Binder design against toxin ETX/toxin MTX2 from Paenibacillaceae

Target sequence: MSFILLLVLVPSVSADSVKPFKILTPEQLISYYESTASLSTNSFQDSKSFINKYKSLPREKQEKIVKYLNDPNFLKTLFTATTSSLNNTEEQSFFNGDLIISTQTIETTSEPSINSYGVSTLAIGDTEIFSKGIEATATLLGIDWYKLRLSFEVEIKVVAKDTSKISRILRHSADVIQNWVPMAQINKNPDTPHITSDGYYAYFTCNWEFKEATTGIVIGTKHQWISVSKAKEADGGMYNL

Starting binder: QSMTPEELAAEFKRQFDAGTAETGSQPLALYQLKKNFFKMLDDGDDDDDDREITYRAGIKLLKYYEKLVEENEQ

Structure prediction before any mutation:
Amino acid sequence: MSFILLLVLVPSVSADSVKPFKILTPEQLISYYESTASLSTNSFQDSKSFINKYKSLPREKQEKIVKYLNDPNFLKTLFTATTSSLNNTEEQSFFNGDLIISTQTIETTSEPSINSYGVSTLAIGDTEIFSKGIEATATLLGIDWYKLRLSFEVEIKVVAKDTSKISRILRHSADVIQNWVPMAQINKNPDTPHITSDGYYAYFTCNWEFKEATTGIVIGTKHQWISVSKAKEADGGMYNL
Amino acid sequence: QSMTPEELAAEFKRQFDAGTAETGSQPLALYQLKKNFFKMLDDGDDDDDDREITYRAGIKLLKYYEKLVEENEQ
Repeated sequence: MSFILLLVLVPSVSADSVKPFKILTPEQLISYYESTASLSTNSFQDSKSFINKYKSLPREKQEKIVKYLNDPNFLKTLFTATTSSLNNTEEQSFFNGDLIISTQTIETTSEPSINSYGVSTLAIGDTEIFSKGIEATATLLGIDWYKLRLSFEVEIKVVAKDTSKISRILRHSADVIQNWVPMAQINKNPDTPHITSDGYYAYFTCNWEFKEATTGIVIGTKHQWISVSKAKEADGGMYNL
Repeated sequence: QSMTPEELAAEFKRQFDAGTAETGSQPLALYQLKKNFFKMLDDGDDDDDDREITYRAGIKLLKYYEKLVEENEQ
């Protein structure tokens, strides 16, 4: 505290310039999102849906959200809490159920023809493509506030009669699907996906850096991971570093 | 050639305890443990029927240690 306060006092432009732009009322929060949505070039698509969900909450909940966003203890938990939802499909709740952190594996619909790939007597050299992912979501009072996704598209190749191996990774992505937390920045640091030398497993990871946008202070780093088998079974999680 | 689930559990405990002592951080020890597990899978080249059993045991152990680290951080 004192070191940062001293820096703020010396460079008065940065610290003493913190105006009453704080979001203190539901009306101010709505106005903030409406103004940023109209100026956004990306992550824009769901802003109208997000704003409408917030407006549909009872006034008490609208006010509670504003209080949470101004509460340092809540913000700390929001940025660090995903450790309790690292186990597949589990939820963890905080603040009497108001904040929920969840993790879920996801799958994309397969496009390959069953006639070409789903038969155990497929010819050597035949391939099949599938996609798997994992999402971590923070939900506050029924509204999703941030969502982080890892996904990759994996090729399986028949290498002998009734034997297949993972042959390559076609696509991979680490995405901030949404982040409605004001003044929070989530940065990705993904690794290159890896296939084990036997071709039985593949895995992909990302280190997510959570920063307070005004100070640039790193609040925490979360390691998210997913692995898949040649049987198309996915596992994964997320935990604090 | 493949470790039994019991042998793998003992090796996970050894590595986690050693990594915690070395780094002073259970989350970092867990990160290292996970990297080592996937590297161990990469080094295997046998068509051992037990390989799927070893993989499933390892995934369960990783999830166990993830929960343990979470509980200790609270």

All structures and binding outcomes here are computed predictions, and none has been measured experimentally.

Round 1. The D42R mutation is predicted to compromise affinity for the target. In the parent sequence, meaning the best design so far, Asp42 on helix 2 hydrogen bonds to the target's loop residues His194 and Ser197. Arginine is longer and cannot accept hydrogen bonds as a carboxylate does, which may explain why the variant has no reliable pose.

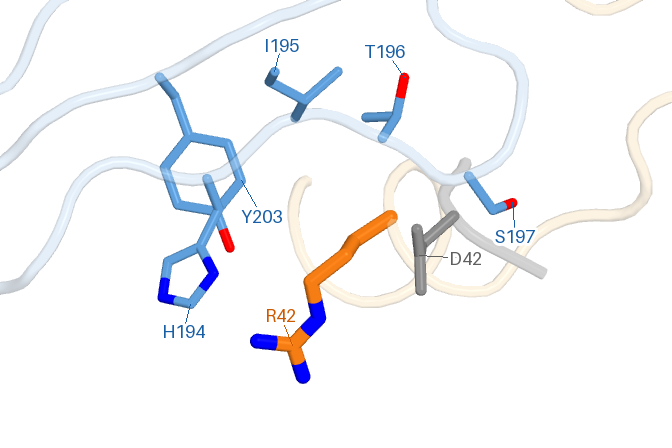
D42R near target His194 and Ser197, with the old side chain gray, the new one orange and target residues blue. In every panel, a dashed line is a polar contact in that particular model; the text follows the consensus of the predictions, so the two can differ.

Round 2. Following Y55R, the binder is expected to bind more weakly. Tyr55 on helix 3 rests against target Tyr201 and hydrogen bonds to Ser227. The arginine variant cannot be placed confidently, suggesting that a flexible, charged chain is a poor substitute for the ring. The parent stays.

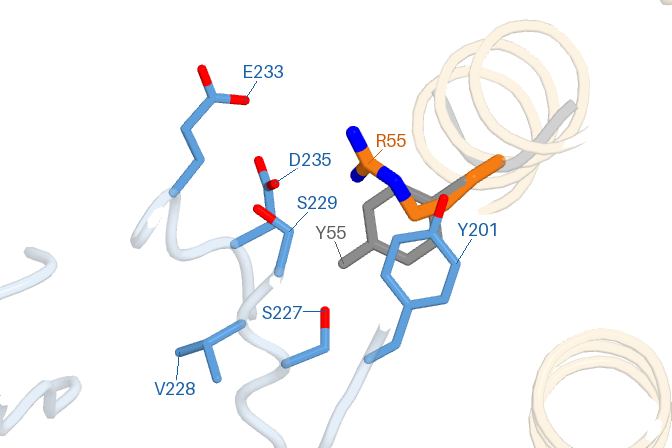
Y55R overlaid on the parent's pose, near target Tyr201 and Ser227.

Round 3. The combined effect of E52I and K63F on predicted binding is negative. On helix 3, Glu52 hydrogen bonds to target Tyr201, and Lys63 forms a salt bridge with target Asp235. Neither hydrophobic replacement can make those side-chain interactions. The pose becomes uncertain, and either edit could be responsible.

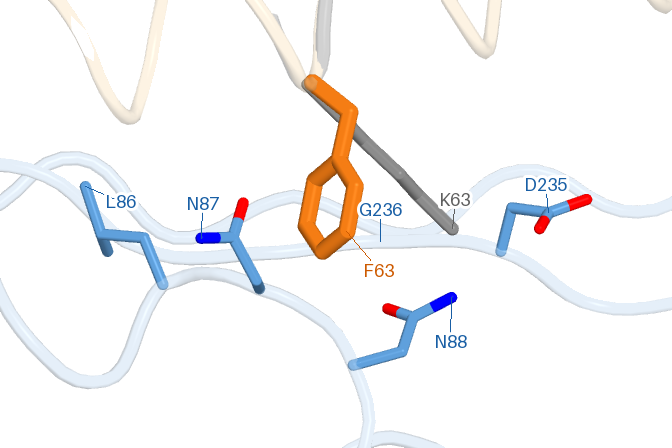
K63F overlaid on the parent's pose, near target Asp235 and Gly236.

Round 4. F38V with D42L likely disfavors complex formation in the model. Phe38 on helix 2 lies against the target's Tyr203, Trp225 and Ser227. Valine would cover less of that largely aromatic patch, while leucine lacks Asp42's hydrogen-bonding group. No convincing pose emerges to separate the two effects.

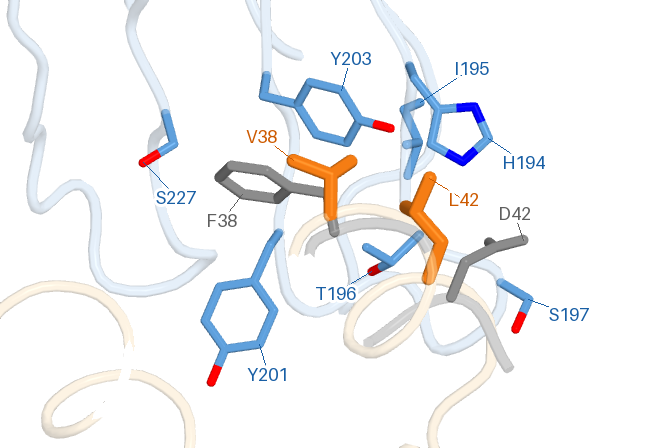
F38V and D42L overlaid on the parent's pose, near target His194, Ser197 and Tyr203.

Round 5. The predicted interaction between the target and the Y31M variant is essentially unaffected. Met31 on helix 2 packs against target His223 and Leu241 just as tyrosine does, so the ring seems dispensable. Elsewhere, binder Asp42 and Asp48 gain hydrogen bonds while Glu52 loses one. With no clear benefit, the parent keeps Tyr31.

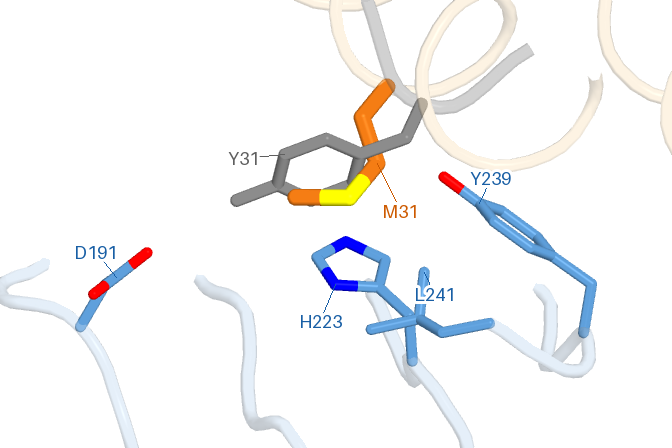
Y31M beside target His223 and Leu241.

Round 6. Our model estimates that L41N with D42Q diminishes binding. Leu41 on helix 2 only grazes target Thr196, Asp198 and Tyr201, whereas Asp42 is hydrogen bonded to the loop. The variant has no dependable pose. Every replacement of Asp42 so far has lost ground, hinting that a short acid matters, although only D42R tests that alone.

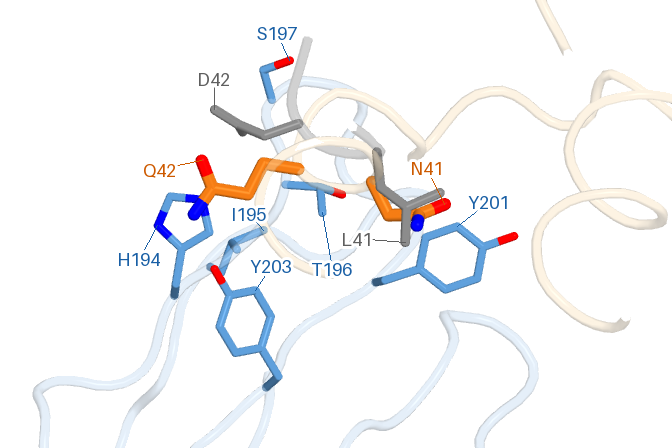
L41N and D42Q overlaid on the parent's pose, near target His194, Ser197 and Tyr201.

Round 7. The K39Q mutation boosts predicted affinity for the target. Neither lysine nor glutamine at this helix 2 position touches the target consistently, and binder Glu52 even loses its hydrogen bond to target Tyr201. The contacts do not explain the gain. K39Q enters the parent sequence.

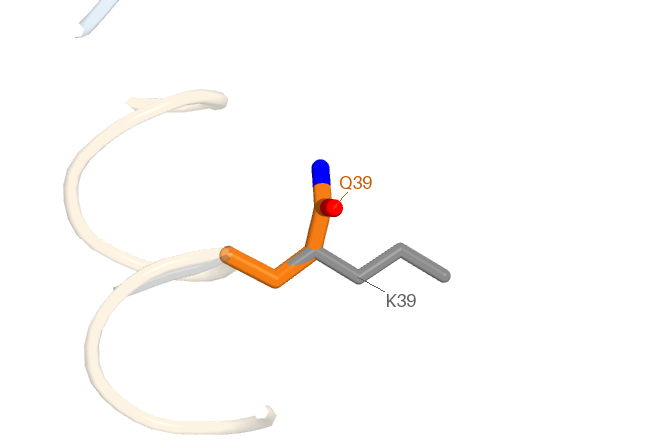
K39Q, with no target residue close enough to draw.

Round 8. Following D48E, the binder is predicted to bind much more strongly. Asp48 on helix 3 packs against target Tyr200 and hydrogen bonds to it. Glu48 keeps the packing and trades the hydrogen bond for a salt bridge with target Lys230, plausibly because its extra methylene brings the charge within reach. Binder Glu52 regains its bond to Tyr201, and Arg56 and Lys63 both pair with target Asp235, though Asp42 and Lys63 shed some other contacts. D48E is carried forward.

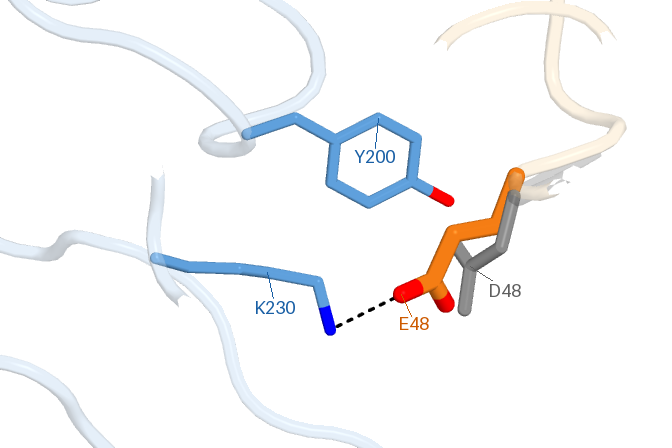
D48E beside target Tyr200 and Lys230.

Round 9. The effect of G19A on predicted binding is strongly negative. Gly19 on helix 1 has no lasting target contact, yet the alanine variant has no reliable pose. Contacts cannot account for this, but the binder's fold may need glycine's small size or backbone freedom here.

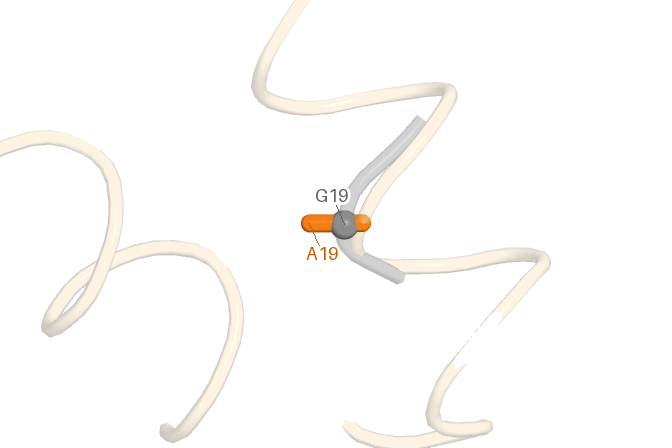
G19A, with no target residue near enough to show.

Round 10. E52Q likely disfavors complex formation, according to the prediction. Glu52 hydrogen bonds to target Tyr201 but sits near the like-charged Glu233. Gln52 keeps the Tyr201 bonds and adds one to Glu233, which looks attractive locally. However, binder Arg56 loses its salt bridge with target Asp235, a possible offsetting cost. The parent is unchanged.

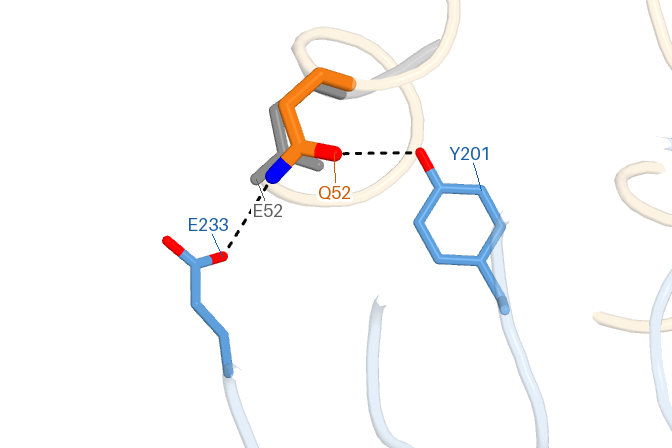
E52Q beside target Tyr201 and Glu233.

Round 11. The modelled interaction between the target and the F38M/L41M variant suffers badly. Leu41 only brushes target Thr196, while Phe38 covers Tyr203, Trp225 and Ser227. With methionine at both positions, the pose is uncertain. Losing the flat ring is a plausible cause, as in round 4, but neither round isolates it.

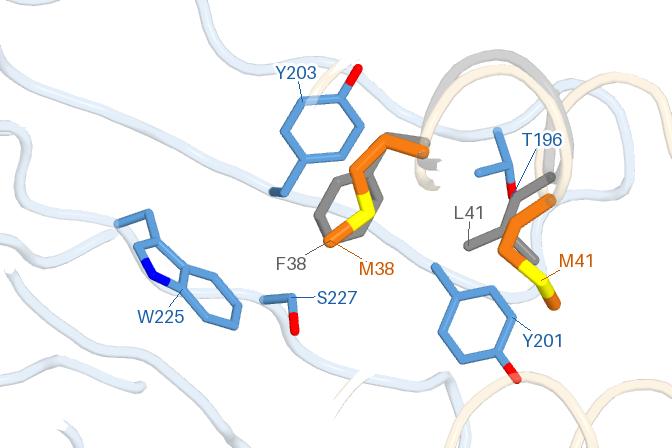
F38M and L41M near target Thr196, Tyr203 and Trp225.

Round 12. Our model estimates that L28Q sharply diminishes binding. Leu28 on helix 2 has no steady target contact, and Gln28 only skims target Leu241. Farther away, binder Lys63 loses its contacts with target Ser85 and Asp235. The effect may be indirect, perhaps because leucine helps hold the binder's helices together.

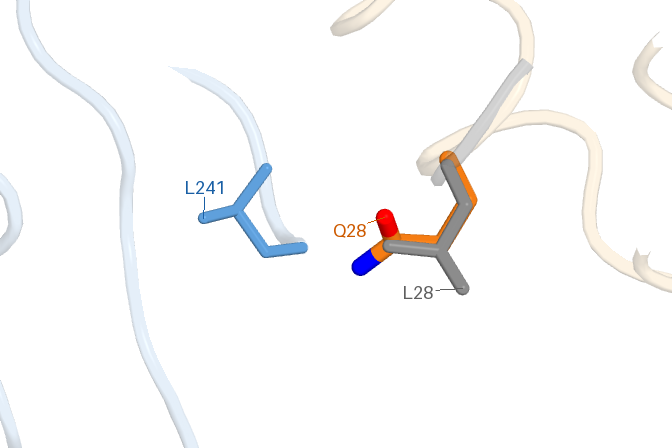
L28Q near target Leu241.

Round 13. The E52L mutation is predicted to compromise affinity severely. Leucine removes the repulsion with target Glu233, but it hardly reaches Tyr201 and loses the hydrogen bonds there. Binder Arg56 again parts from target Asp235, and Asp42 trades its His194 bond for contacts with Thr196 and Ser197. Since glutamine costs less, position 52 seems to prefer a polar group.

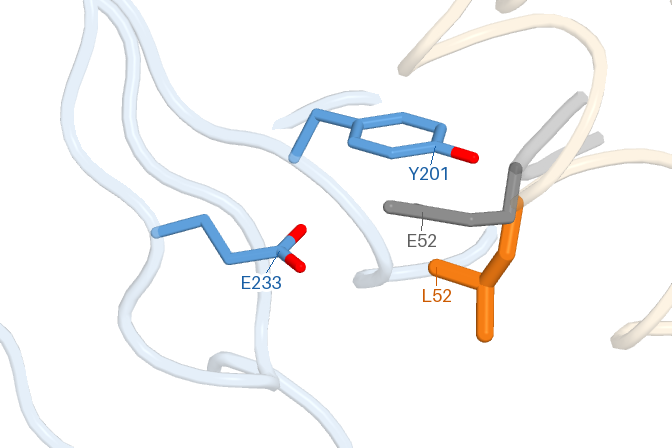
E52L beside target Tyr201 and Glu233.

Round 14. Following L41V and R51E, the binder is expected to bind far more weakly. Leu41 makes little contact, but Arg51 on helix 3 forms a salt bridge with target Asp198, packs against Tyr200 and has a backbone hydrogen bond to Tyr201. Glutamate would put like charges together at Asp198. That could explain the lack of a trustworthy pose, though L41V may contribute.

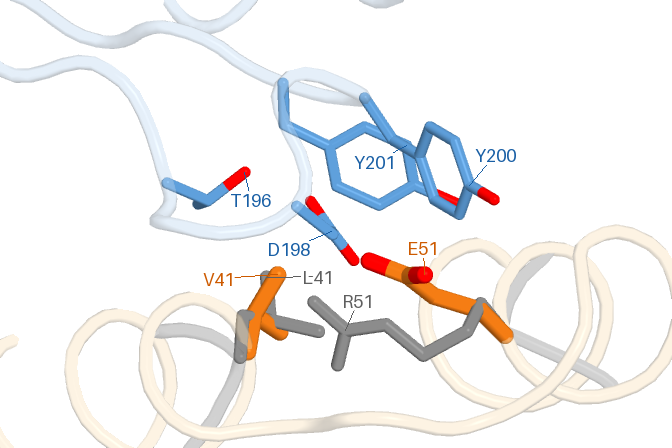
L41V and R51E overlaid on the parent's pose, near target Asp198, Tyr200 and Tyr201.

Round 15. The joint effect of K34H and Y55I on predicted binding is strongly negative. Lys34 on helix 2 hydrogen bonds to target His223 and lies against Trp225. Histidine has less reach, and isoleucine lacks the ring and hydroxyl that Tyr55 offers target Tyr201 and Ser227. The complex is not modelled confidently, and the cost cannot be assigned to either edit.

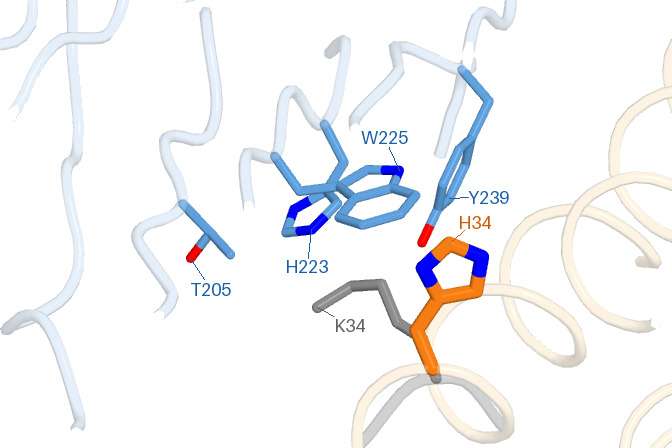
K34H near target His223, Trp225 and Tyr239.

Round 16. K34E with E52Q likely favors complex formation, by a large predicted margin. Where Lys34 hydrogen bonds only to target His223, Glu34 bonds to Tyr203, His223 and Tyr239 while still packing against Trp225. A carboxylate seems well suited to this cluster of donors. Gln52 bonds to target Tyr201 and Glu233, and Arg56 again loses Asp235. Binder Tyr31 gains a backbone bond to target Tyr239, and Lys35 a salt bridge with target Asp191. Because E52Q alone sets back the same parent, the gain points to K34E, although whether it needs Gln52 is untested. Both edits are kept.

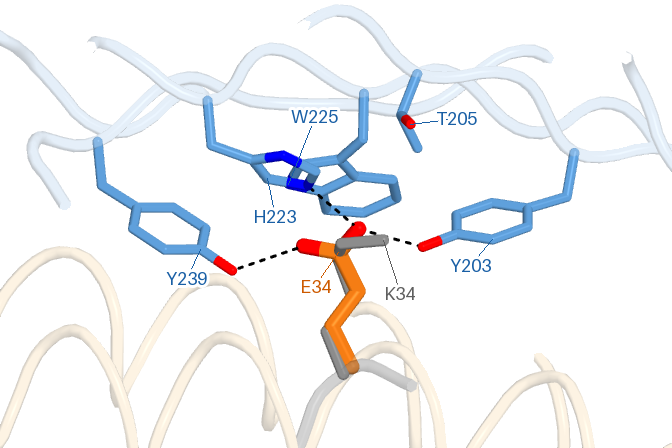
K34E among target Tyr203, His223, Trp225 and Tyr239.

The best design overall carries K34E, K39Q, D48E and E52Q. It has a confidently modelled interface and is predicted to bind far better than the starting binder.

Final sequence: QSMTPEELAAEFKRQFDAGTAETGSQPLALYQLEKNFFQMLDDGDDDEDDRQITYRAGIKLLKYYEKLVEENEQ

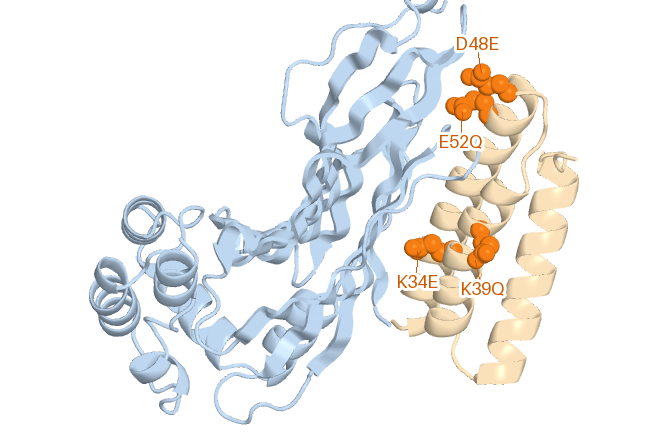
The final complex, with the target pale blue, the binder pale orange and the edited side chains as orange spheres.

For this target, the predictions favor binder helices 2 and 3 lying across strands rich in aromatic residues. On helix 2, they favor glutamate at 34 facing target Tyr203, His223 and Tyr239, a phenyl ring at 38 against Tyr203 and Trp225, and aspartate at 42 by the His194 loop. Position 31 accepts tyrosine or methionine, and glutamine beats lysine at 39 for unclear reasons.

On helix 3, they favor glutamate at 48 to reach target Lys230, a polar residue at 52 and tyrosine at 55 for Tyr201, and basic residues at 51, 56 and 63 opposite Asp198, Glu233 and Asp235. The cases for binder Phe38, Arg51 and Lys63 rest on contacts and paired edits, and that for Arg56 on contacts alone.

The predictions argue against arginine at 42 or 55 and a hydrophobic residue at 52. They also favor leaving binder Gly19 and Leu28 in place, even though neither steadily touches the target.